Q: The target is an OmpW family protein from Gammaproteobacteria.

Target: MGSAQAGALGQGDWLLRGLVLGSHATQVQSTISTIGGEVEIASHVQPGADLSYFLSERWALQFTGGISRTHYRVRDSLIGDFDVGRVDSYSATLSLQYHFSPWGALTPYLGAGLYHARERRVEPATGIPDFSVEPVTGPLLVVGADYHVSGDWFVSASLHYLKVPTYRFEGDGFSSELQANIWTLGAGLGYRF

Starting minibinder: GFDEEFLEALFKSEEDLEKAEEALEEYEEAGPDGYVIFAENFVKAGDDAADAGLSDQEIFAEMLKEAAVFFFPDLVREYLRSQ

The predicted pose of the binder on its target:
Amino acid sequence: MGSAQAGALGQGDWLLRGLVLGSHATQVQSTISTIGGEVEIASHVQPGADLSYFLSERWALQFTGGISRTHYRVRDSLIGDFDVGRVDSYSATLSLQYHFSPWGALTPYLGAGLYHARERRVEPATGIPDFSVEPVTGPLLVVGADYHVSGDWFVSASLHYLKVPTYRFEGDGFSSELQANIWTLGAGLGYRF
Amino acid sequence: GFDEEFLEALFKSEEDLEKAEEALEEYEEAGPDGYVIFAENFVKAGDDAADAGLSDQEIFAEMLKEAAVFFFPDLVREYLRSQ
Repeated sequence: MGSAQAGALGQGDWLLRGLVLGSHATQVQSTISTIGGEVEIASHVQPGADLSYFLSERWALQFTGGISRTHYRVRDSLIGDFDVGRVDSYSATLSLQYHFSPWGALTPYLGAGLYHARERRVEPATGIPDFSVEPVTGPLLVVGADYHVSGDWFVSASLHYLKVPTYRFEGDGFSSELQANIWTLGAGLGYRF
Repeated sequence: GFDEEFLEALFKSEEDLEKAEEALEEYEEAGPDGYVIFAENFVKAGDDAADAGLSDQEIFAEMLKEAAVFFFPDLVREYLRSQ
């Protein structure tokens, strides 16, 4: 009875993970009034952390929070390629995750939830008028696994898919809409307590 | 392509296709409130499959059917139209 559950995460457990995150945007679609072109969102690597609470043998609730920085450029417009600027955002996620039976030390999970991002600071590039970015809430899907190493320590990996609904940029005399899908691969360590 | 093969592996029965069609309509009608409806359906899919004694692979598939409809509606719509 005990060996399969020695590394198992169960009701009442907390799991804190420290991760390295790599993010990539796909399916970036945008409309830019007047000049055309395509918005480009740079891929990036950042540290991250999350906290999970196990509600039962099956279900866990995971929370993340932080600040992210996104760099926007335009390519192939009527006026050429140029920087648009940087946007720092407060971001948070909340997801509900189903944890499957362990495969030895490995516990896979699949979950879904919501993310929310709200502008912290907009830094327009040289020559770009000031603009604002509306808060966005959208769904996320996550798959991942925790590998029990020893004691309360785990090695973890995850893949998040964030579906960004239509996102509005507003400035003096122009508007833009942006849609994107964001994939975030994470890997790191987890500690149960 | 791979998208079609993935959906064929996931939506096999006529019941699967009918449920997917109903879910697509449900999420379209709900608009922004669709998040809550999806979350409920996702949890129910997992719990119902587990309570029925299905294998982990089958539980994963049931949950992923709900997620595919919500996250990739255009792909699912195209697949349903081809059936």

A: Every structure and outcome here is predicted, and none is measured.

Q: What does F71M do in the binder's helix 4?

A: Predicted affinity is far lower. F71 lies against target strand residues P139, L140, L141 and Y161, and with methionine the binder has no reliable placement. A flexible chain probably covers this patch less well than a broad ring.

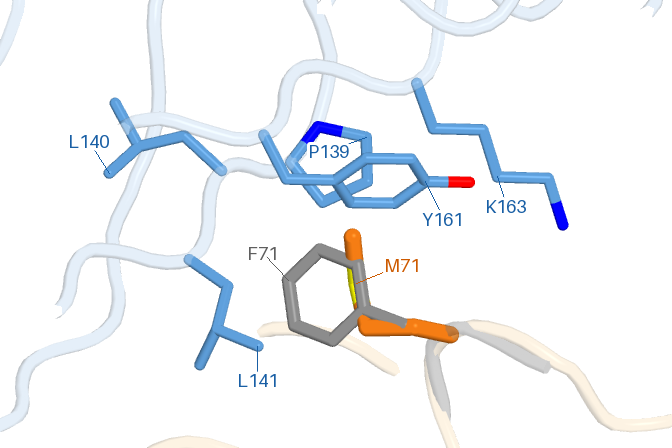
F71M beside target P139, L140, L141, Y161 and K163, with the old side chain gray, the new orange and target residues blue. The close-ups each come from a single predicted structure, whose polar contacts are dashed; the text counts only contacts that most of the models share.

Q: And F42L, in helix 3?

A: The modelled interface deteriorates sharply, leaving the binding arrangement uncertain. F42 covers target L110, G111 and A112. Glycine and alanine offer a flat surface, which likely suits a ring better than branched leucine.

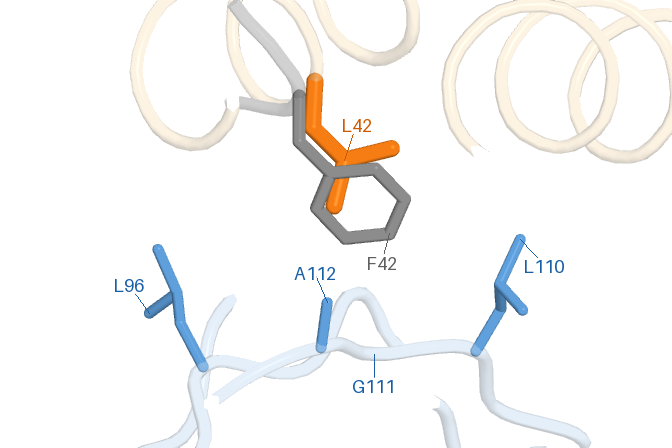
F42L with target L96, L110, G111 and A112.

Q: What about Y35M, M63W and L64I together?

A: This design is far less likely to bind, by the model, and finds no dependable position. In the parent sequence, Y35 meets target L114, G138 and P139, M63 meets target W59 and Y98, and L64 grazes target L110. Tryptophan may crowd its aromatic neighbours, but the edits cannot be separated.

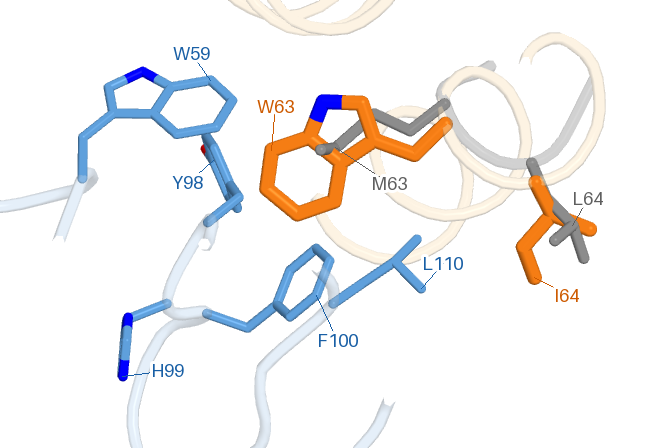
M63W and L64I, overlaid on the parent pose, near target W59, Y98, F100 and L110.

Q: How do L64I, A67G and F71V fare?

A: Predicted binding is reduced. I64 sits more firmly on target L110, but G67 hardly reaches target L141, and V71 loses target L140 and Y161. Elsewhere, Y35 leaves target P139, F42 leaves target L110, and D56 switches its hydrogen bond from target S101 to W103. Lost packing plausibly outweighs the gains.

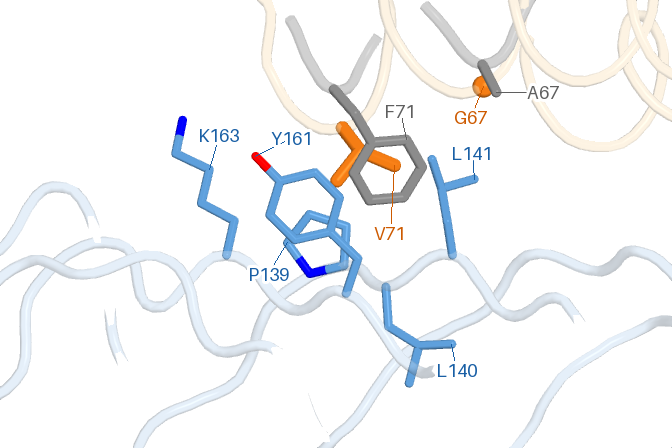
F71V and A67G with target P139, L140, L141 and Y161.

Q: What happens with D47G, in helix 3?

A: Predicted affinity decreases. D47 forms a salt bridge with target R58 and a hydrogen bond to target W59. Glycine has no side chain for either and may loosen the helix, which could explain why the binder's placement becomes doubtful.

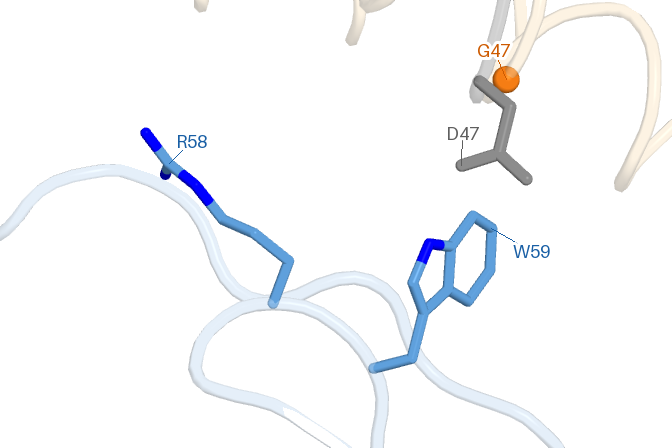
D47G beside target R58 and W59.

Q: And F42M, F71P and F72I?

A: Predicted affinity is much lower, with no convincing complex. The design removes rings that cover target L110 to A112, P139 to L141, and Y161. Proline may also distort helix 4, though no single edit can be blamed.

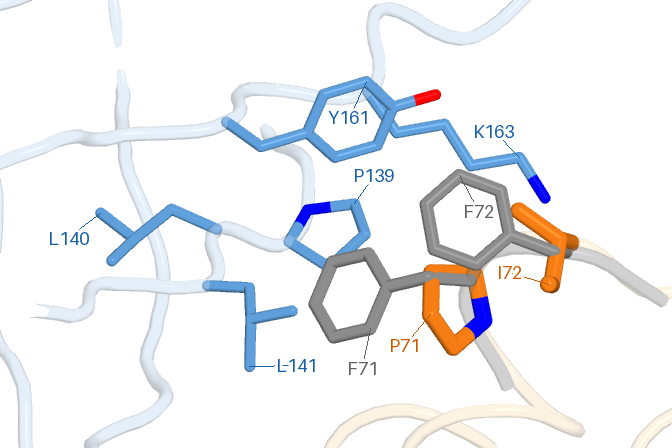
F71P and F72I, overlaid on the parent pose, near target P139, L141 and Y161.

Q: What does Q57A do, in helix 4?

A: Predicted binding is improved, and A57 joins the parent sequence. Neither residue touches the target steadily, so contacts do not explain the gain. Alanine's preference for helices might help.

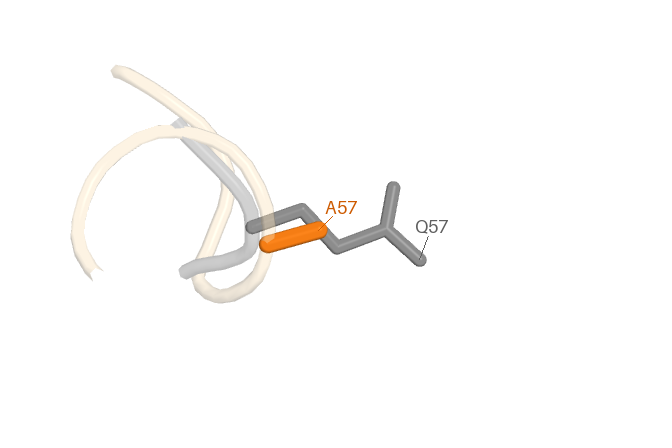
Q57A, with no target residue near enough to draw.

Q: What follows from D56E, A67V and F70L?

A: The modelled interface deteriorates badly, and the new contacts are uncertain. D56 rests on target loop residue F100 and hydrogen-bonds to the backbone of target S101, while A67 and F70 meet target L141 and P139, respectively. Glutamate may overreach, or the reshaped nonpolar side chains may fit poorly.

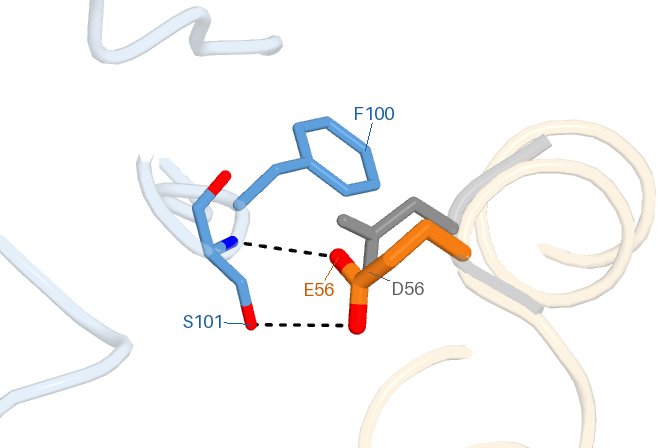
D56E beside target F100 and S101.

Q: How about F60N, M63Q and F72L?

A: Predicted binding is greatly reduced, without a trustworthy pose. Beforehand, F60 contacts target F100 and L110, M63 target W59 and Y98, and F72 target Y161. Polar amides probably suit this greasy surface poorly, and the lost ring at 72 may contribute.

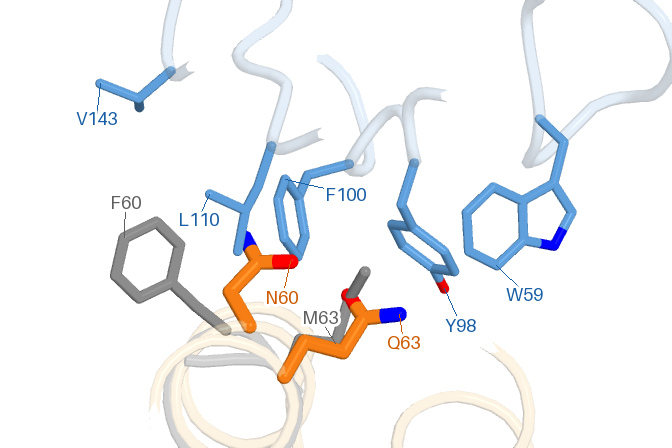
F60N and M63Q, overlaid on the parent pose, near target W59, Y98, F100 and L110.

Q: And Y35F, G46A and Y79F?

A: Predicted affinity increases greatly, and all three enter the parent sequence. F35 keeps target L114 and P139 and adds G113. Where G46 only brushes target Y98, A46 nestles against both it and target W59. Position 79, in helix 5, makes no lasting contact either way.

D56 also gains another hydrogen bond to target S101, and M63 reaches target L110. Meanwhile D47 leaves target W59, and D47 and D51 lose their salt bridges to target R58. Dropping a hydroxyl and adding a methyl plausibly tighten the nonpolar fit, but the credit belongs to the set.

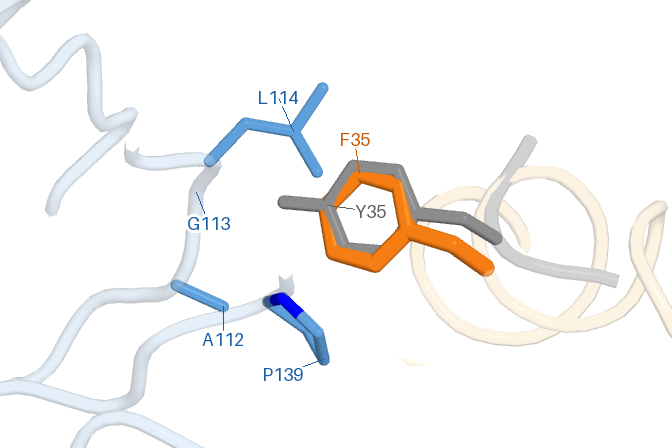
Y35F with target A112, G113, L114 and P139.

Q: What do F35Y, F38V and A67W do?

A: By the model, this design is much less likely to bind, and its position is unresolved. It restores the hydroxyl near target L114, removes a ring from target A112 and puts bulk beside target L141. Any of these could spoil a close fit.

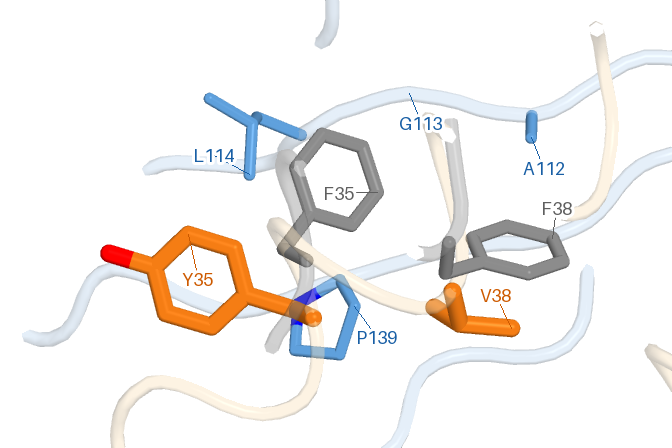
F35Y and F38V with target A112, G113, L114 and P139.

Q: And A67N alone?

A: Predicted affinity decreases steeply. Asparagine still touches target L141, as alanine does, so that contact alone gives no explanation. Burying a larger, polar group against leucine is probably costly.

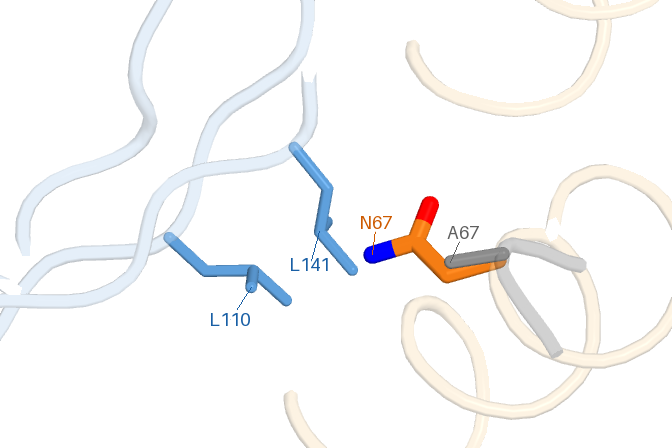
A67N beside target L110 and L141.

Q: What about F35S?

A: Predicted binding is strongly reduced. The ring spans target G113, L114 and P139, whereas serine holds no stable contact. It seems too short and polar for this patch.

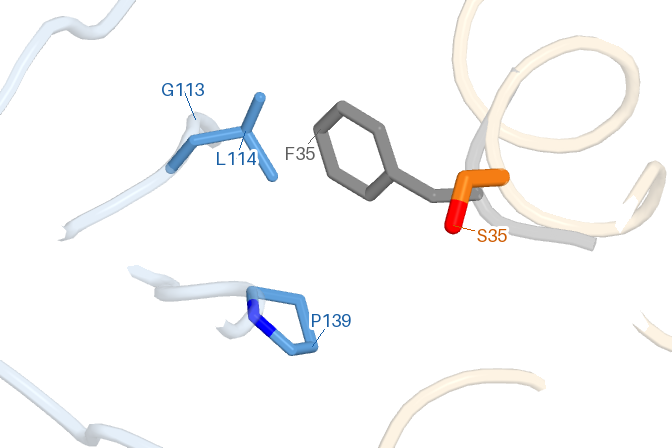
F35S with target G113, L114 and P139.

Q: How do V36L, F42Y and M63P fare?

A: The modelled interface deteriorates severely, with no clear docking position. V36 has no regular target contact, but F42 lies on target L110 to A112, and M63 on target Y98 and L110. A buried hydroxyl or a proline within helix 4 could be responsible.

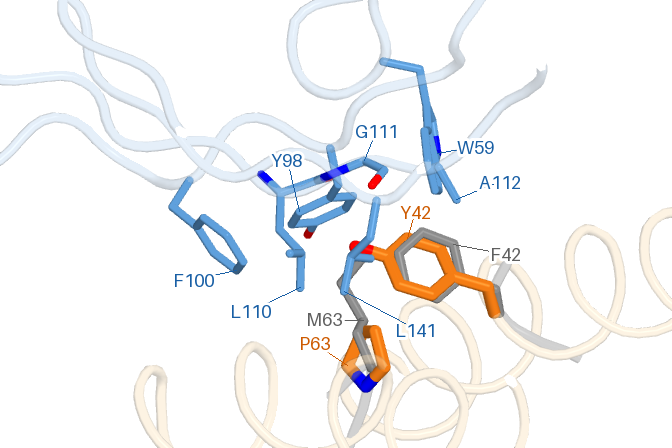
F42Y and M63P, overlaid on the parent pose, near target Y98, L110, G111 and A112.

Q: And D56L, F70L and F72W?

A: Predicted affinity is far lower, and the pose is unreliable. Leucine cannot reproduce D56's side-chain hydrogen bonding to target S101. F70's ring leaves target P139, and loop residue 72 grows where it meets target Y161 and W183. Their separate costs are unknown.

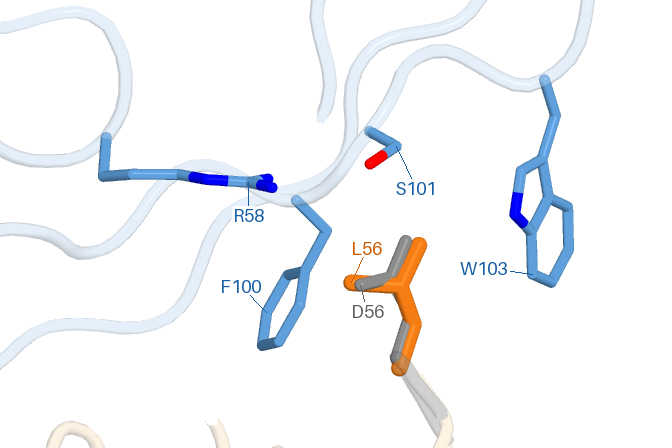
D56L, overlaid on the parent pose, near target R58, F100, S101 and W103.

Q: What happens with F35Y, A46G and A57Q?

A: Predicted binding is much reduced. Y35 keeps only target L114, G46 loses target W59 and Y98, and position 57 still lacks steady contact. This is the starting sequence plus Y79F, so that edit alone appears insufficient for the earlier gains.

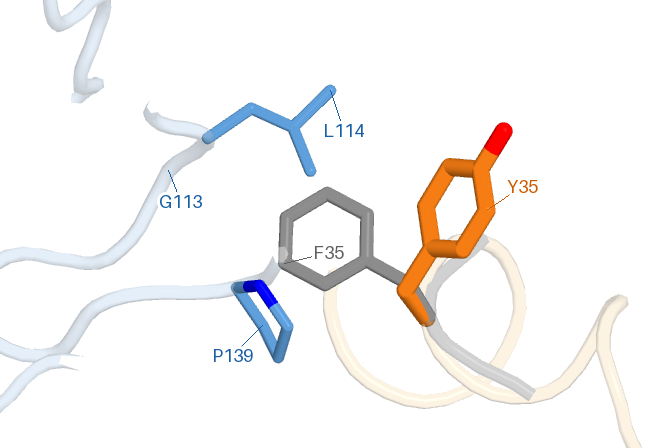
F35Y with target G113, L114 and P139.

Q: Which design is best overall?

A: The one carrying Y35F, G46A, Q57A and Y79F, with a confidently modelled interface and far higher predicted affinity than the start: GFDEEFLEALFKSEEDLEKAEEALEEYEEAGPDGFVIFAENFVKAADDAADAGLSDAEIFAEMLKEAAVFFFPDLVREFLRSQ

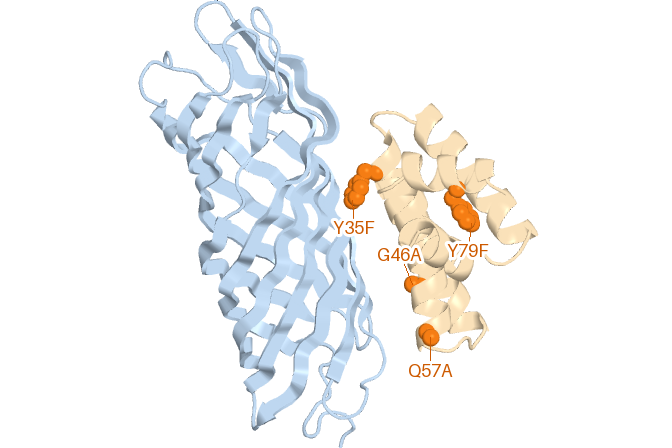
The final complex, with the target pale blue, the binder pale orange and side chains differing from the start as orange spheres.

Q: What does this target want from a binder?

A: The predictions favor close nonpolar packing of helices 3 and 4 across its strands. Single edits support phenylalanine at binder position 35, over target G113, L114 and P139; at 42, over target L110 to A112; and at 71, over target P139 to L141 and Y161. They also support a small nonpolar residue at 67, against target L141, and alanine at 57, outside the contacts.

Combined edits suggest keeping the binder's F38, F60, F70 and F72 rings, M63 and small A46 against target Y98, and D56 for hydrogen bonds to target S101. The salt bridges to target R58 appear dispensable in the best design, although D47G lowers predicted affinity in the starting one. The predictions disfavor shrinking the rings, putting polar groups on nonpolar patches and, less certainly, adding tryptophan or proline at the interface.